# Nanobody mutations at the surface of an OmpA family protein

The target is an OmpA family protein from Pseudenhygromyxa sp. WMMC2535.

Target sequence: MQVTAVVVDAGIIEACGIQSNNAYFDYDSAKLDPATRALLSEIADCFDDGPLAGEGLELIGHADPRGSDEYNLELGESRAQSVARVLIANGMSPTHVEVESQGEALAHEDPERWPEDRRVDVRLGS

Starting nanobody, numbered sequentially along the chain: QVQLVESGGGLVQVGGSLRLSCVVSGSVSNIVSIGWYRQAPGKRREMVADIFNDGYKFYAGSVKGRFTISRDNAKKTSYLQMNNVKPEDTGVYYCRLASDDTYWGQGTQVTVSS

Computed backbone of the complex, before any changes:
């Protein structure tokens, strides 16, 4: 079972006052470990009624290069949707959460770097 | 106009069961999820369970394995089955509809007694 990293943009960390740690979750499960749930809850609070209230956020899913382009595009989207559901369940409006996927488009050729490709980026929205 | 009406609250003994219902009336488009939140005296409102339009379900760690969320899309109704209730489950339970806008019900009291 591969885990997916949740990578939060530095601007969000700074604005929300979050003490950053790498967060991970099981891709095929709605379950998140307590640290990941806490991180996503803090982000949701920050965008709901905190320093970034009224702003949108963007979730961008990525995959390593194994598999087809189409498969990896769907995988990236599925990863981002899993994070989106947690944020919405913790109070964010669905209209403030944008889900995108880059699939394998930014994946590394070096297999030792593929864990870096298995991620969801959390960025301040446009 | 959209209204959320909770029902099923009341007094329940420790270890007992209670079923909450939330009926959504009015015109609502783009429903994303229907969920349950609770607020205990002196605490912030917290997520209890949420069910998304694709059937995906989330639970707070404190209720997992004891509570079950479900919905009937045809009736626009969400249910929260509360089993093996504990004193810490006492609070006001609110229904939340996540759509193009966020809507809340007025809440229904659940009191767990020994």
């Amino acid at each position: 079972m591969q885990v997916t990293a949740v990578v939060v943009d530095a601007g969000i960390i700074e604005a929300c006052g979050i003490q950053s740690n790498n967060a991970y979750f099981d891709y095929d499960s709605a379950k998140l470990d307590p640290a990941t749930r806490a991180l996503l809850s803090e982000i949701a609070d920050c965008f709901d009624d905190g320093p970034l209230a009224g702003e949108g956020l963007e979730l961008i899913g990525h995959a390593d290069p194994r598999g087809s382009d189409e498969y990896n595009l769907e995988l990236g989207e599925s990863r981002a949707q899993s994070v989106a559901r947690v944020l919405i369940a913790n109070g964010m409006s669905p209209t403030h959460v944008e889900v995108e996927s880059q699939g394998e488009a930014l994946a590394h050729e070096d297999p030792e770097r593929w864990p870096e490709d298995r991620r969801v980026d959390v960025r301040l929205g446009s | 106009q959209v209204q959320l009406v909770e029902s099923g609250g009341g007094l329940v003994q420790v270890g007992g069961s209670l079923r909450l219902s939330c009926v959504v009336s009015g015109s609502v488009s783009n429903i994303v999820s229907i969920g349950w939140y609770r607020q205990a005296p002196g605490k912030r409102r917290e997520m209890v369970a949420d069910i998304f339009n694709d059937g995906y379900k989330f639970y707070a760690g404190s209720v997992k394995g004891r509570f079950t969320i479900s919905r009937d899309n045809a009736k626009k109704t969400s249910y929260l089955q509360m089993n093996n209730v504990k004193p810490e489950d006492t609070g006001v339970y609110y229904c939340r509809l996540a759509s193009d806008d966020t809507y809340w019900g007025q809440g229904t009291q659940v009191t767990v007694s020994s």

All structures and effects on binding described here come from computation, not from experiment.

## 1. F58M, S99P and D100N

The first round combines F58M in CDR2 with S99P and D100N in CDR3, and scores below the starting design. Originally, F58 rests against R85 and V86 on a target helix, while S99 and D100 only graze the target around T95. The variant has no reliable modelled placement. Losing the aromatic ring or stiffening CDR3 with proline could be responsible, but the mutations cannot be judged separately.

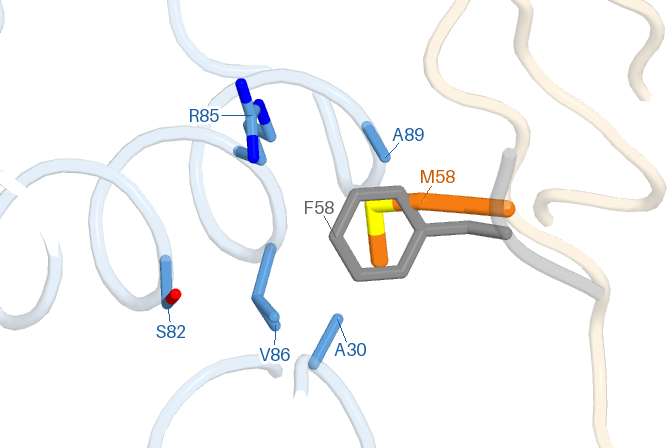
F58M beside target R85, V86 and A89, with the old side chain gray, the new one orange and target residues blue. In every panel, a dashed line is a polar contact in that particular model; some don't hold up in repeat predictions, and the text doesn't count them.

## 2. V32T

V32T, in CDR1, is predicted to diminish binding. Threonine keeps valine's branched shape but replaces a methyl group with a hydroxyl. Both residues lie against target P94, so the contacts do not explain the decline.

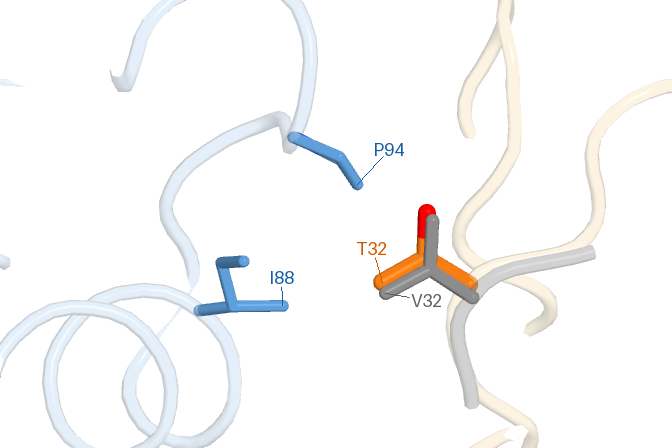
V32T with target I88 and P94.

## 3. V32P, F52H and D100S

Together, V32P, F52H and D100S score far below the parent sequence, and the model cannot settle on a binding geometry. In the parent, V32 touches target P94, and F52 of CDR2 covers target R85, I88 and A89. Histidine may suit that largely nonpolar patch poorly, and proline may distort CDR1, although no mutation is isolated here.

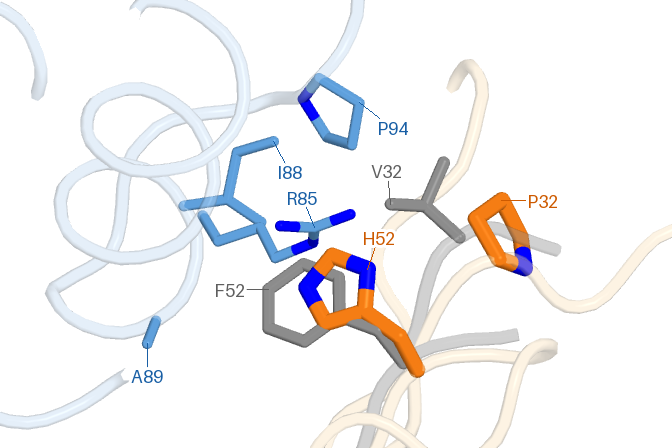
F52H and V32P, overlaid on the parent's pose, with target R85, I88, A89 and P94.

## 4. D50K, A98K and S99D

A large loss of binding is predicted for D50K, A98K and S99D combined. The parent sets D50 of CDR2 against target A89, and A98 of CDR3 against target P94. Long, charged lysines seem poor partners for these small nonpolar residues, but the variant has no dependable pose, and S99D may also contribute.

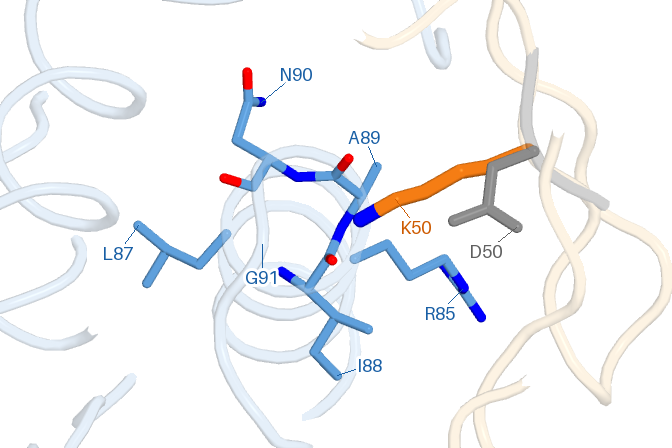
D50K, overlaid on the parent's pose, near target I88, A89 and N90.

## 5. F58E

F58E scores above the parent sequence. The phenylalanine's contacts with target R85 and V86 give way to a salt bridge with R37, on another target helix, and packing against target A89. The charge pair probably more than repays the lost aromatic surface. F58E is carried forward.

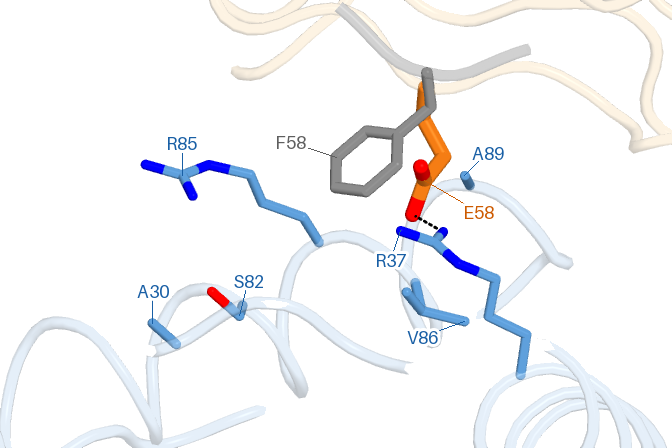
F58E with target R37, R85, V86 and A89.

## 6. Y56F

Removing a hydroxyl from CDR2 with Y56F is predicted to boost binding. In the starting design, Y56 hydrogen-bonds to the backbone of target A30, but the current parent lacks that bond and retains only packing on target R85. Phenylalanine preserves this packing, and may benefit from shedding a polar group with no target partner. The parent sequence now carries F58E and Y56F.

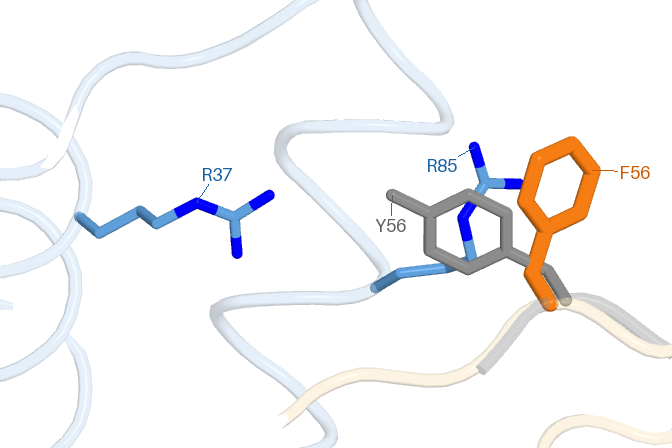
Y56F with target R37 and R85.

## 7. V32T

On this parent, V32T scores about level and is not retained. The contact with target P94 again persists. Set beside round 2, the result suggests that a mutation's effect can depend on the surrounding sequence.

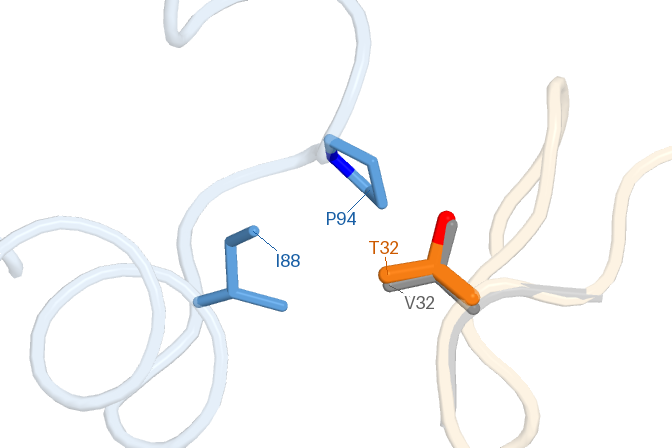
V32T with target I88 and P94.

## 8. V32L

V32L is predicted to diminish binding sharply. Leucine keeps the contact with target P94 and also reaches target I88, but the binder's R96, in CDR3, loses its hydrogen bond to the backbone of target G91. The extra bulk may shift the binder enough to disturb this neighbouring interaction.

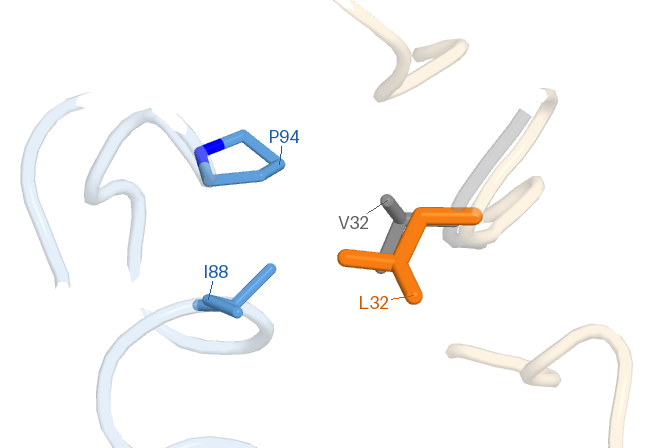
V32L with target I88 and P94.

## 9. S99L

With S99L, the design scores below the parent sequence. Serine brushes target S93, P94 and T95, whereas leucine brushes only P94, so its hydrophobic surface gains no real packing. The bond between binder R96 and target G91 again disappears, suggesting an indirect effect through CDR3.

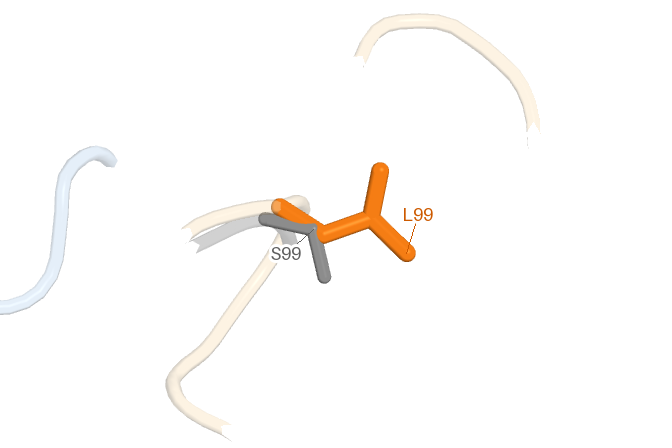
S99L, with no target residue close enough to be drawn.

## 10. S99N

The polar alternative, S99N, is also predicted to diminish binding. Asparagine only skims target P94. Although the binder's D100 gains packing on target T95, its R96 loses both the hydrogen bond and the packing with target G91. Since leucine and asparagine differ in polarity, serine's small size may be what preserves the loop's fit.

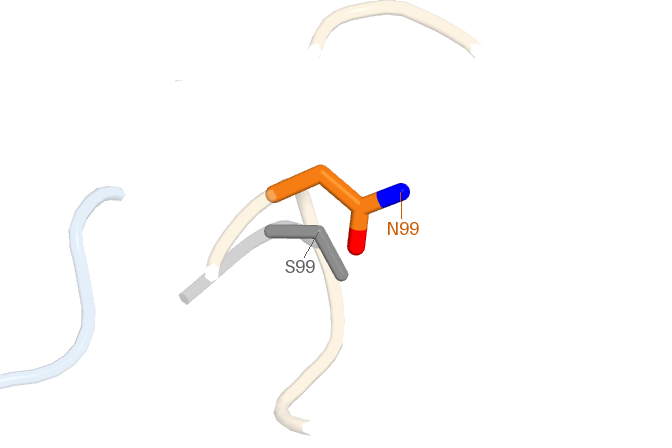
S99N, with no target residue close enough to be drawn.

## 11. D50W

D50W scores far below the parent sequence. The short aspartate sits against target A89, while the tryptophan variant cannot be placed with confidence. An indole ring is probably too large for this space.

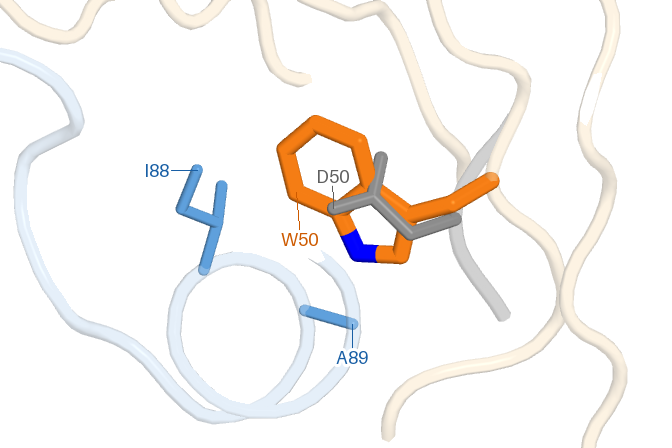
D50W with target I88 and A89.

## 12. S33E

For S33E, in CDR1, the prediction is greatly diminished binding. The parent's serine makes only glancing contact with target I88, and the variant yields no trustworthy pose. Glutamate may crowd the site and force a charge against a hydrophobic side chain.

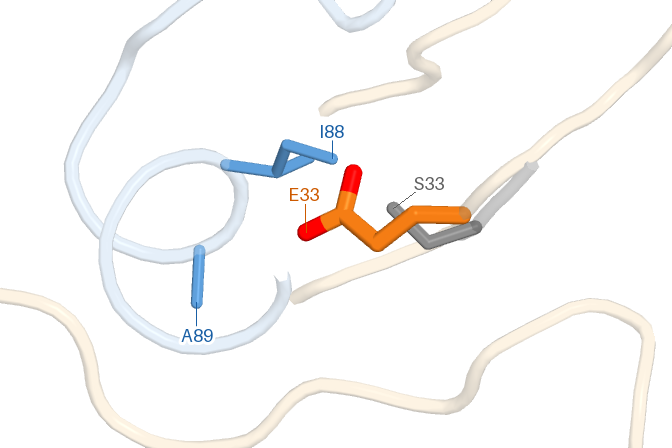
S33E with target I88 and A89.

## 13. A98D

A98D likewise scores far below the parent sequence, leaving the binding geometry uncertain. Alanine's methyl group is a natural partner for the ring of target P94, which offers nothing to compensate a carboxylate. The position appears to need a small, uncharged residue, consistent with round 4.

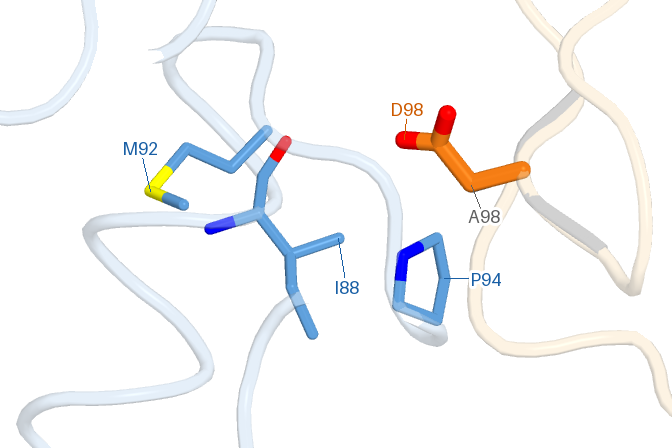
A98D, overlaid on the parent's pose, with target I88, M92 and P94.

## 14. R96Q

R96Q is predicted to diminish binding severely. The parent's arginine hydrogen-bonds to the backbones of target I88, G91 and M92, where a helix runs into a loop, and also lies against G91. Exposed carbonyls at a helix end suit a positive group with several hydrogen-bond donors. Shorter, neutral glutamine probably cannot reproduce this arrangement, and the variant has no reliable placement.

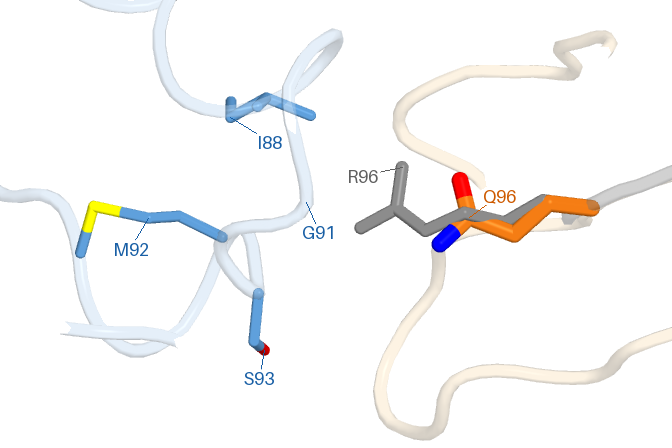
R96Q, overlaid on the parent's pose, with target I88, G91 and M92.

## 15. R96V

R96V also scores far below the parent sequence, again without a credible pose. Valine's side chain cannot donate hydrogen bonds to the target backbone at all. With round 14, this suggests that arginine's reach, charge and donors anchor the interface.

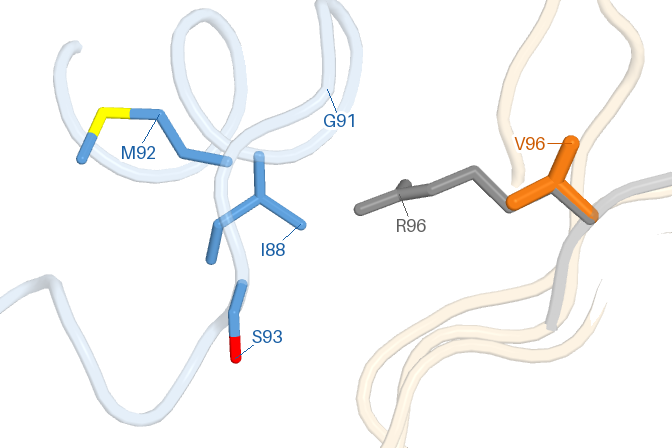
R96V, overlaid on the parent's pose, with target I88, G91 and M92.

## 16. V32T, D50V and K57T

The combination of V32T, D50V and K57T scores above the parent sequence and is retained. T32 still meets target P94, V50 takes over the contact with target A89, and position 57 in CDR2 has no stable target contact before or after. Valine plausibly suits the alanine better than a charged aspartate does, without tryptophan's bulk. V32T alone gave no gain, but neither D50V nor K57T is tested alone, so the credit remains unassigned.

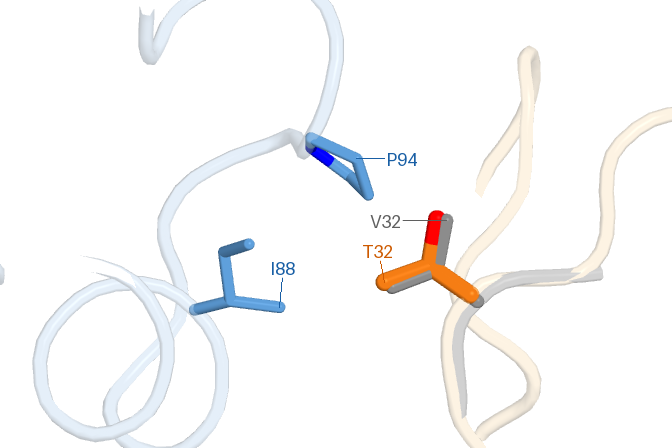
V32T with target I88 and P94.

## The resulting design

The best design carries V32T, D50V, Y56F, K57T and F58E. It scores far above the starting nanobody, and its interface is predicted with moderate confidence.

Final sequence: QVQLVESGGGLVQVGGSLRLSCVVSGSVSNITSIGWYRQAPGKRREMVAVIFNDGFTEYAGSVKGRFTISRDNAKKTSYLQMNNVKPEDTGVYYCRLASDDTYWGQGTQVTVSS

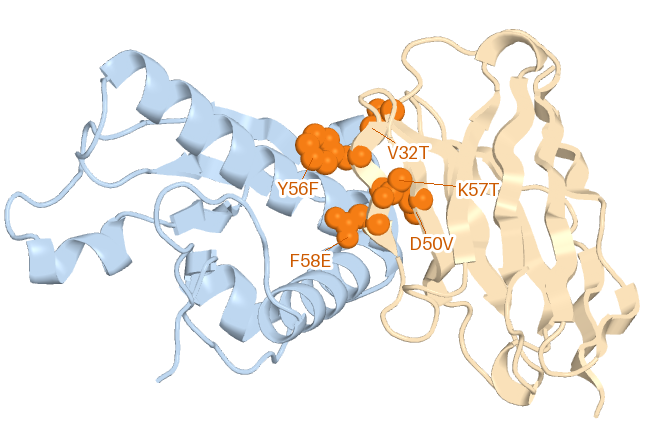
The whole final complex, with the target pale blue, the binder pale orange and side chains that differ from the start as orange spheres.

## What the target asks of a binder

The predictions favor an arginine at binder position 96, bonding to the backbones of target I88, G91 and M92. Nearby, they favor compact side chains: valine or threonine at 32 and alanine at 98 against target P94, with serines at 33 and 99.

Along the target helix, the best model places F52 over R85 and I88, F56 against R85, and V50 against A89. Binder framework residues add to this patch, with M47 touching target A89 and Y37 hydrogen-bonding to its backbone. Salt bridges join binder E58 to target R37, binder D54 to target R85, and binder R44 to target D45. Of these three, only E58 is tested by mutation.

The predictions disfavor replacing binder R96, adding bulk at 32 or 99, placing a large residue at 50, and introducing acids at 33 or 98. Overall, they favor closely fitting, uncharged side chains against the target's nonpolar residues, with charges placed where a complementary side chain or exposed backbone can receive them.